# Editing an antibody Fv against YybR

YybR is a putative bacterial transcriptional regulator of the helix-turn-helix type. The site considered here is a mostly helical surface that mixes aromatic and aliphatic side chains with polar and charged ones.

Target sequence: MKPTNAIQAQPTIFCPVNTTLDIIGGKWKALIIYHLINGTQRFNSLQRSMAGITQRMLTLQLRELEADGLIHREVYPVIPPKVEYSLTAFGRTLLPVIYAMHAWGVAYREECERIQSTKTHE

Starting antibody Fv: VH: QITLKESGPTLVKPTQTLTLTCTFSGFSLNSPFENISWIRQPPGKALEWLALIFYNDGTRNNPSLKSRLTVTKDTSKNQVVLTMTNMDPVDTATYYCARGVRNYNYDYWGQGTLVTVSS VL: DIQMTQSPSSLSTSVGDRVTITCRASQGIYKFLAWYQQKPGKAPKLLIYEASNLQSGVASRFSGSGSGTDFTFTISSLQPEDVATYFCQQTLELPTTFGQGTKLEIK

Predicted starting complex, target first:
Amino acid sequence: MKPTNAIQAQPTIFCPVNTTLDIIGGKWKALIIYHLINGTQRFNSLQRSMAGITQRMLTLQLRELEADGLIHREVYPVIPPKVEYSLTAFGRTLLPVIYAMHAWGVAYREECERIQSTKTHE
Amino acid sequence: QITLKESGPTLVKPTQTLTLTCTFSGFSLNSPFENISWIRQPPGKALEWLALIFYNDGTRNNPSLKSRLTVTKDTSKNQVVLTMTNMDPVDTATYYCARGVRNYNYDYWGQGTLVTVSS
Amino acid sequence: DIQMTQSPSSLSTSVGDRVTITCRASQGIYKFLAWYQQKPGKAPKLLIYEASNLQSGVASRFSGSGSGTDFTFTISSLQPEDVATYFCQQTLELPTTFGQGTKLEIK
């Protein structure tokens, strides 16, 4: 399939920020990548790390990340089956993005605390 | 101010086990974006990464040395310990501990300690 | 493992000259390459991370460029204090690996 046909059908697709959002947008995908930074995780470990995600939603998110080549799913032939997830080499190229999101989130919380402190003195 | 310092023996005999301690200050190793790595440099040769430890005690060893290396930490003392078994004269090198950030970028290094392996 | 090959292995040039050192990875590493300076008897110092980002506190005469497999490190105007060995590192995957170094001297 040639990429030029897809681009012509959707003129907003040419924005690289939009490409990033299409791949890791939403609440869960960036958080999954964050929790895989330091190595392999099982499904239940990921689910426990992300309060509020359902099993169905986590399954969908992991399938999409695997399809985009960002994570690797390994199935071990034991009984019961052992399934683990890890970042691919390409998935690890997102670490600077995840770091920047985290750093900005910290800065935002600090700004909110500064504003709230000013209000409590009024 | 961030600092790291290696301590341990400077001379070991072949087959002995080397134990080195990295003592660090100025940061707490409390983020998934940080690691402490052990890296060595034989005289006149390139640096070789040996092993790392993350804040959550996850470790990774260089596959070429995997069974010889153990890394542990004591967060309350800001210490990371490398143990390397079955030392050989080819393991003679300066051993560094370093802080890795955002993958494996080493922004702070200890001064290094030369370990000589000889009879 | 990803091998890193530097060129040249040594270089002698004059104060004020432009210095260029290259590094090649045995496979694509995107922009995940760092450059270090090491003076005799000292630990390495990080100068450049992710191919082109200047580390905090590092002089602006140092720069880096490249992606994929081919990377370049440049000193725009050599200073006497820049005499050292310089080496690259791929930071994409473990084991992280280092180039053999380029020894820079002033003639």
């Amino acid at each position: 399939m040639k990429p030029t046909n897809a681009i012509q059908a959707q003129p907003t697709i040419f924005c690289p920020v939009n490409t990033t959002l299409d791949i890791i947008g939403g609440k869960w995908k960036a958080l999954i990548i964050y929790h895989l930074i330091n190595g392999t995780q099982r499904f239940n470990s990921l689910q426990r790390s992300m309060a509020g995600i359902t099993q169905r939603m986590l399954t969908l998110q992991l399938r999409e990340l695997e399809a985009d080549g960002l994570i690797h799913r390994e199935v071990y032939p034991v009984i019961p089956p052992k399934v683990e997830y890890s970042l691919t080499a390409f998935g690890r190229t997102l670490l600077p993005v995840i770091y920047a999101m985290h750093a900005w989130g910290v800065a935002y919380r600090e700004e909110c605390e500064r504003i709230q402190s000013t209000k409590t003195h009024e | 101010q961030i600092t790291l310092k290696e301590s341990g023996p400077t001379l070991v005999k072949p087959t002995q086990t080397l134990t080195l301690t990295c003592t660090f200050s100025g940061f707490s190793l409390n983020s998934p974006f940080e690691n402490i790595s052990w890296i060595r440099q034989p005289p006149g040769k390139a640096l070789e990464w040996l092993a790392l430890i993350f804040y959550n005690d996850g470790t990774r060893n260089n596959p070429s040395l995997k069974s010889r290396l153990t890394v542990t930490k004591d967060t309350s003392k800001n210490q990371v310990v490398l143990t390397m078994t079955n030392m050989d004269p080819v393991d003679t090198a300066t051993y560094y501990c370093a802080r890795g950030v955002r993958n494996y970028n080493y922004d702070y290094w200890g001064q290094g300690t030369l370990v000589t392996v000889s009879s | 493992d990803i091998q890193m090959t530097q060129s040249p292995s040594s270089l002698s040039t004059s104060v004020g000259d432009r210095v260029t050192i290259t590094c090649r990875a045995s496979q694509g590493i995107y922009k995940f390459l760092a450059w270090y300076q090491q003076k005799p008897g000292k630990a390495p110092k990080l100068l450049i991370y992710e191919a082109s980002n200047l580390q905090s506190g590092v002089a602006s005469r140092f720069s880096g460029s490249g992606s994929g497999t081919d990377f370049t490190f440049t000193i725009s105007s050599l200073q006497p204090e820049d005499v050292a060995t310089y080496f690259c590192q791929q930071t994409l995957e473990l084991p992280t690996t280092f180039g053999q170094g380029t020894k820079l001297e002033i003639k």

All structures and outcomes here are computed, and none has been tested by experiment. Residues are numbered sequentially along each chain, not by an antibody scheme. Each mutant is compared with the parent, the best design so far, and its edits carry forward only if it becomes the new parent.

## Light-chain Y30I

Light-chain Y30, in CDR-L1, rests against target F90 and T93. With isoleucine in its place, computed binding goes down sharply. No reliable pose emerges, but a short, branched side chain probably cannot cover the surface that the ring does.

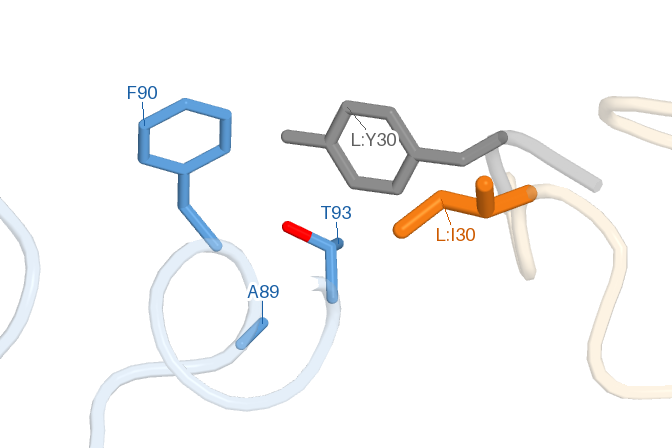
Light-chain Y30I near target A89, F90 and T93, with the old side chain gray, the new one orange and target residues blue. In every panel, a dashed line is a polar contact in that particular model; the description keeps to bonds found in a majority of the models.

## Heavy-chain F54L/R102E

Heavy-chain F54 touches target N38, and heavy-chain R102 lies against target Y99. Changing them to leucine and glutamate is predicted to be harmless, and the parent stays. Both new residues keep those partners. The heavy-chain P32 backbone gains a hydrogen bond to target N38, while heavy-chain N103 loses one to target R92. Position 102 seems not to need a positive charge.

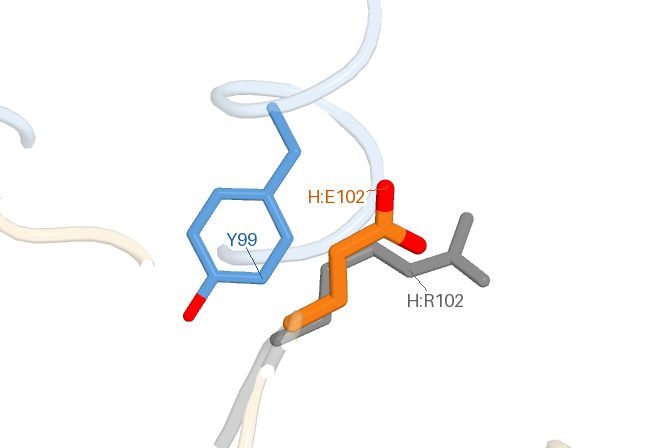
Heavy-chain R102E beside target Y99.

## Heavy-chain F33W

Heavy-chain F33, in CDR-H1, sits among target Y34, I37, I98, Y99 and H102. The tryptophan mutant scores below the parent. Its placement is uncertain, perhaps because the larger ring crowds this mostly hydrophobic patch.

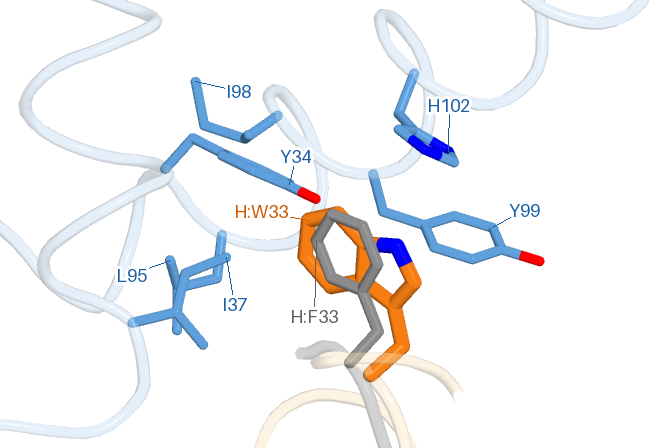
Heavy-chain F33W among target Y34, I37, L95, I98, Y99 and H102.

## Heavy-chain P32L

The adjacent heavy-chain P32 touches target Y34. Leucine here is predicted to bind better, and the mutant becomes the parent.

The leucine contacts target Y34, I37 and N38, and its backbone hydrogen-bonds to Y34. Heavy-chain S31 now meets target H102, and light-chain Y30 and F32 reach target A89 and R92 respectively, although heavy-chain N103 loses its bond to R92. Leucine reaches farther than proline and frees the backbone from the ring, and either change may help.

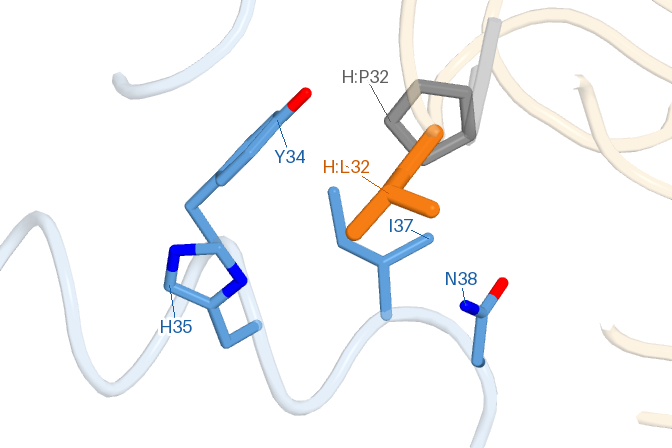
Heavy-chain P32L with target Y34, H35, I37 and N38.

## Heavy-chain F54Y/N103E

Heavy-chain F54, in CDR-H2, contacts target N38, while heavy-chain N103, in CDR-H3, only grazes target I37 and L95. With tyrosine and glutamate, computed binding goes up, and both edits carry forward.

The tyrosine keeps the N38 contact and hydrogen-bonds to the backbone of target I37, and the glutamate settles against target L95. These gains apparently outweigh the contacts lost between heavy-chain S31 and target H102, and between light-chain F32 and L92 and target R92. Neither edit can be credited alone.

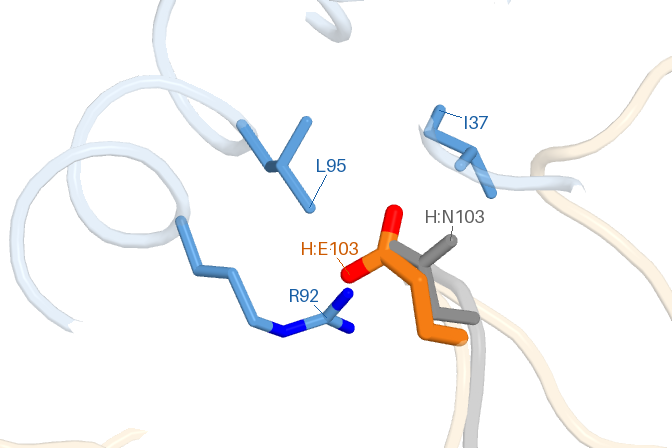
Heavy-chain N103E near target I37, R92 and L95.

## Heavy-chain S31N

Heavy-chain S31 makes only glancing contact with target Y34 and H102. Asparagine scores about level with the parent and is not kept. It does reach H102, but that contact seems to add little.

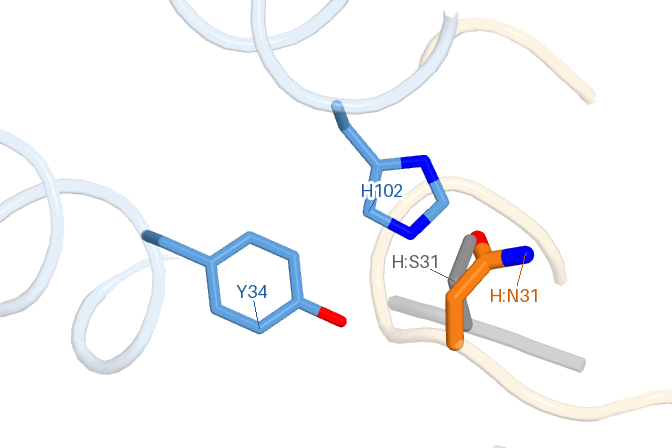
Heavy-chain S31N beside target Y34 and H102.

## Heavy-chain S31I/R102K

Isoleucine replaces heavy-chain S31, near target Y34 and H102, and lysine replaces heavy-chain R102, against target Y99. The mutant is far inferior by the score. With no dependable pose, contacts cannot explain the drop or assign it to either edit.

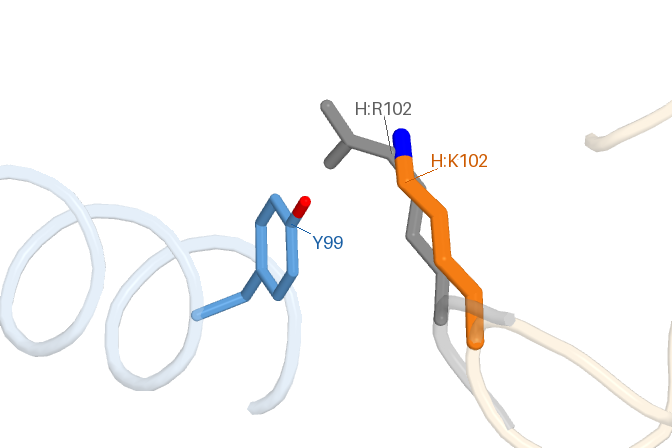
Heavy-chain R102K beside target Y99.

## Heavy-chain S31V/light-chain F32D

Heavy-chain S31, at the fringe of target Y34 and H102, becomes valine. Light-chain F32, which covers target T93 and P96, becomes aspartate. Computed binding falls steeply, and the complex cannot be modelled with confidence.

Trading a ring for a small charged group plausibly removes useful packing. However, both mutants with a β-branched residue at heavy-chain 31 fare badly, so the valine may contribute.

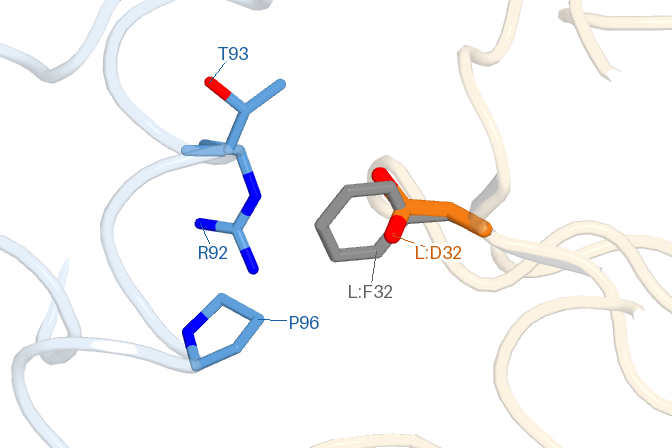
Light-chain F32D, laid onto the parent's pose, with target R92, T93 and P96.

## Heavy-chain Y104Q

Heavy-chain Y104 lies against target R92 and hydrogen-bonds to it. Glutamine is predicted to be very harmful, and no trustworthy pose results. Since glutamine can also form hydrogen bonds, the ring's shape or reach may be what matters.

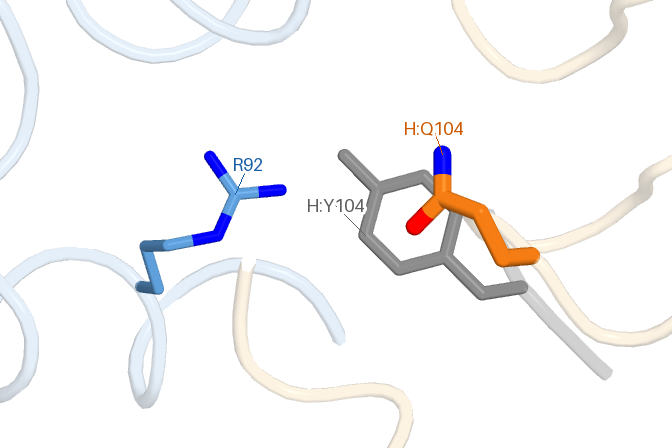
Heavy-chain Y104Q beside target R92.

## Heavy-chain R102W

Tryptophan replaces heavy-chain R102, the neighbor of target Y99. This mutant scores far below the parent and has no well-defined placement. A rigid, bulky ring may not fit where a flexible chain does.

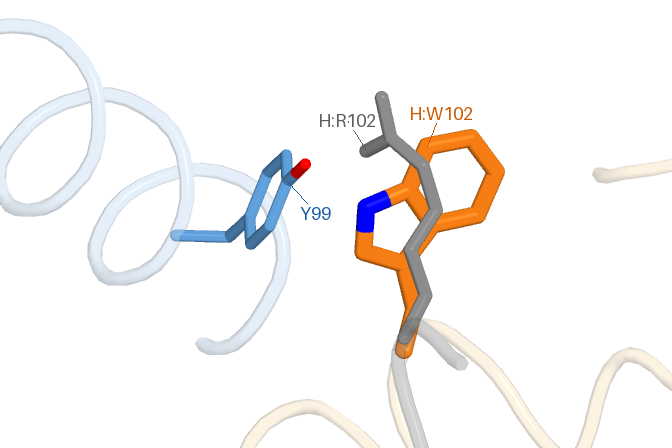
Heavy-chain R102W beside target Y99.

## Heavy-chain R102I

The same arginine, against target Y99, becomes isoleucine. Computed binding is essentially unchanged, so the parent stays.

Isoleucine touches target P96 and Y99, and heavy-chain E103 forms a salt bridge with target R92. Light-chain E50 and L92 gain contacts with target P96 and A89 respectively, while heavy-chain Y54 loses its contact with target N38. Position 102 again seems able to do without a positive charge, and added contacts need not mean a better design.

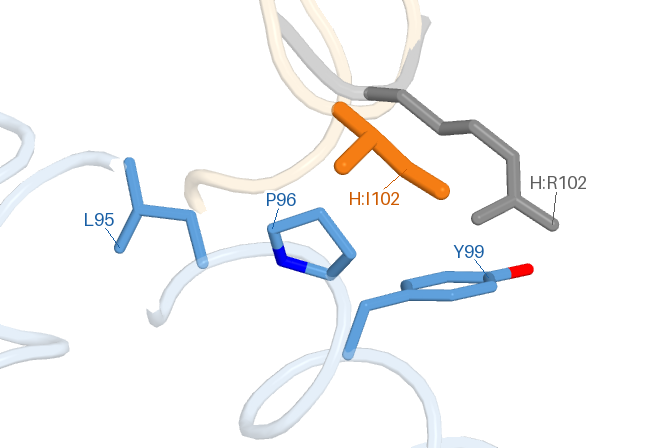
Heavy-chain R102I with target L95, P96 and Y99.

## Heavy-chain E103K

Heavy-chain E103 rests on target L95, and lysine reverses its charge. The mutant is predicted to bind much worse. No reliable pose is available, but repulsion from nearby target R92 is a reasonable inference.

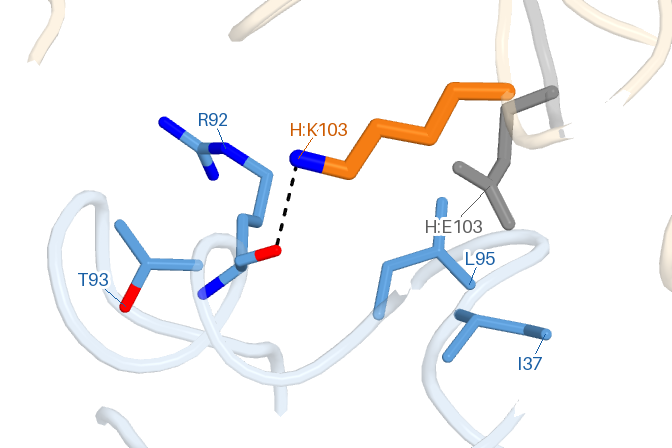
Heavy-chain E103K near target I37, R92, T93 and L95.

## Heavy-chain F33M

Methionine replaces heavy-chain F33 amid target Y34, I37, I98, Y99 and H102. Computed binding goes down.

Methionine keeps the aromatic partners but loses I37 and I98. Heavy-chain E103 gains a salt bridge to target R92 and a backbone hydrogen bond to target Y99, apparently without making up the loss. Together with the tryptophan result, this suggests that phenylalanine's size and shape suit the patch.

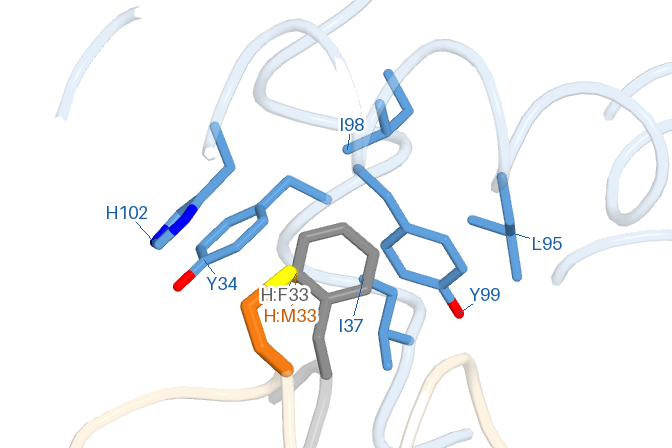
Heavy-chain F33M among target Y34, I37, L95, I98, Y99 and H102.

## Heavy-chain L32T

Heavy-chain L32 contacts target Y34, I37 and N38, with a backbone hydrogen bond to Y34. Threonine is inferior by the score. It hydrogen-bonds to Y34 and touches Y34 and I37, and heavy-chain E103 gains a salt bridge to target R92. The N38 contact disappears, however, which suggests that leucine's reach matters.

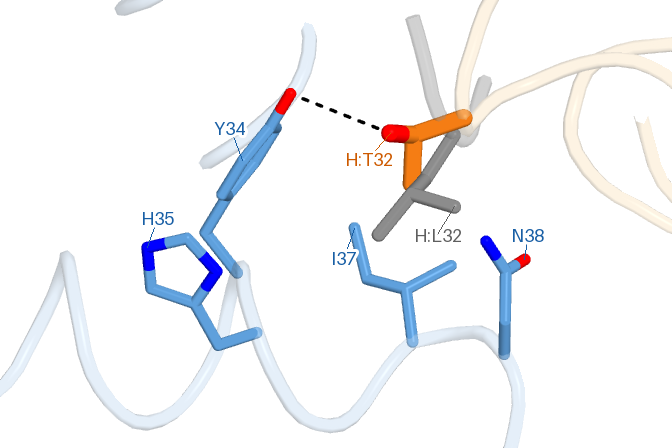
Heavy-chain L32T with target Y34, H35, I37 and N38.

## Heavy-chain L32P

This edit returns heavy-chain L32, which spans target Y34, I37 and N38, to proline. The reversion is predicted to be harmful. Proline touches Y34 and I37, but its backbone bonds to N38 instead of Y34, and the packing against N38 is gone. As with threonine, less coverage is the likely cost.

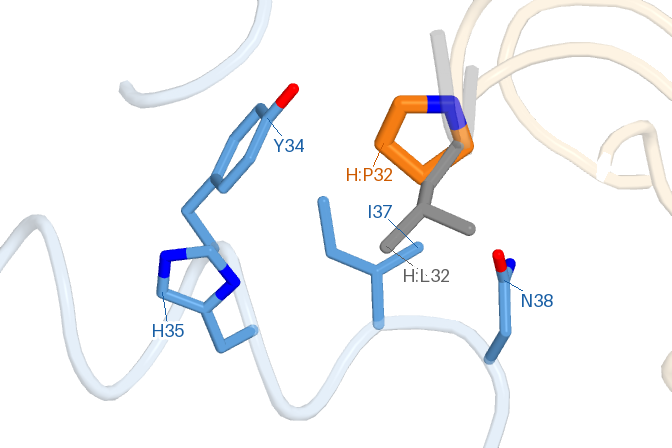
Heavy-chain L32P with target Y34, H35, I37 and N38.

## Heavy-chain E103P

Heavy-chain E103, against target L95, becomes proline. The mutant scores above the parent and replaces it.

Proline only brushes target I37 and L95, and the new contacts lie elsewhere. Heavy-chain R60 meets target G39, and light-chain E93 lies against target R92 and forms a salt bridge with it, while heavy-chain Y104 loses its hydrogen bond to R92. Proline may act indirectly, restraining CDR-H3 so that the Fv sits a little differently.

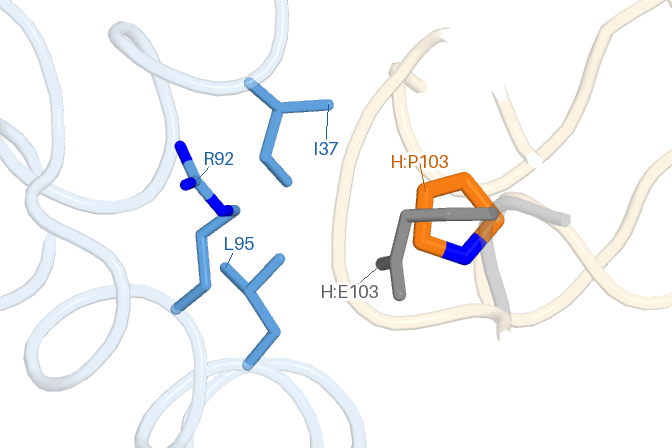
Heavy-chain E103P near target I37, R92 and L95.

## Light-chain F32S/E93W

Light-chain F32 covers target T93 and P96, and light-chain E93 pairs with target R92. With serine and tryptophan in their places, the design is predicted to bind worse.

Serine makes no lasting target contact. Tryptophan spreads over target T88, A89 and R92 but cannot form the salt bridge. Some packing is gained elsewhere, while heavy-chain R60 leaves target G39. The lost ring, the lost charge pair or both could explain the decline.

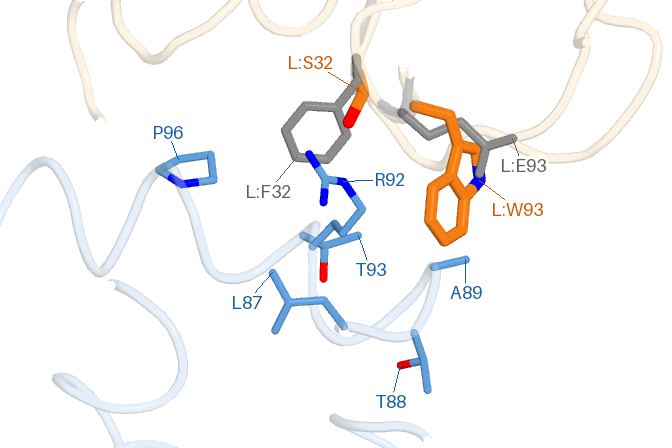
Light-chain F32S/E93W with target L87, T88, A89, R92, T93 and P96.

## The final design

The best design carries heavy-chain P32L/F54Y/N103P, with the light chain unchanged. It scores far above the start, and its predicted interface is moderately confident.

Final sequence: VH: QITLKESGPTLVKPTQTLTLTCTFSGFSLNSLFENISWIRQPPGKALEWLALIYYNDGTRNNPSLKSRLTVTKDTSKNQVVLTMTNMDPVDTATYYCARGVRPYNYDYWGQGTLVTVSS VL: DIQMTQSPSSLSTSVGDRVTITCRASQGIYKFLAWYQQKPGKAPKLLIYEASNLQSGVASRFSGSGSGTDFTFTISSLQPEDVATYFCQQTLELPTTFGQGTKLEIK

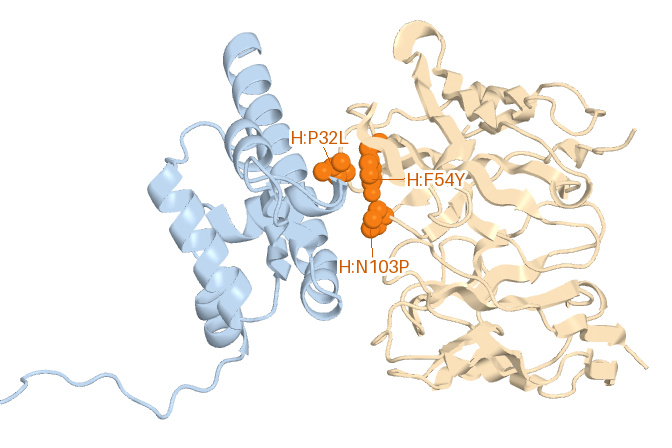
The whole final complex, with the target pale blue, the binder pale orange and side chains that differ from the start as orange spheres.

## What YybR wants from a binder

The predictions favor a hydrophobic pair in CDR-H1: leucine at heavy-chain 32, across target Y34, H35, I37 and N38, and phenylalanine at 33, among target Y34, I37, I98, Y99 and H102. Tyrosine at heavy-chain 54 adds a hydrogen bond to the target backbone, though its effect is never isolated. In CDR-H3, they favor proline at 103 and tyrosine at 104, while 102, beside target Y99, accepts arginine, isoleucine or, in a paired edit, glutamate.

On the light chain, the favored design keeps aromatic rings at 30 and 32 over target F90, T93 and P96, and glutamate at 93 opposite target R92. The evidence for 32 and 93 comes only from paired edits.

The predictions argue against proline or threonine at heavy-chain 32, tryptophan or methionine at 33, tryptophan at 102, lysine at 103 and glutamine at 104. They also disfavor removing those light-chain rings and, less certainly, placing β-branched residues at heavy-chain 31.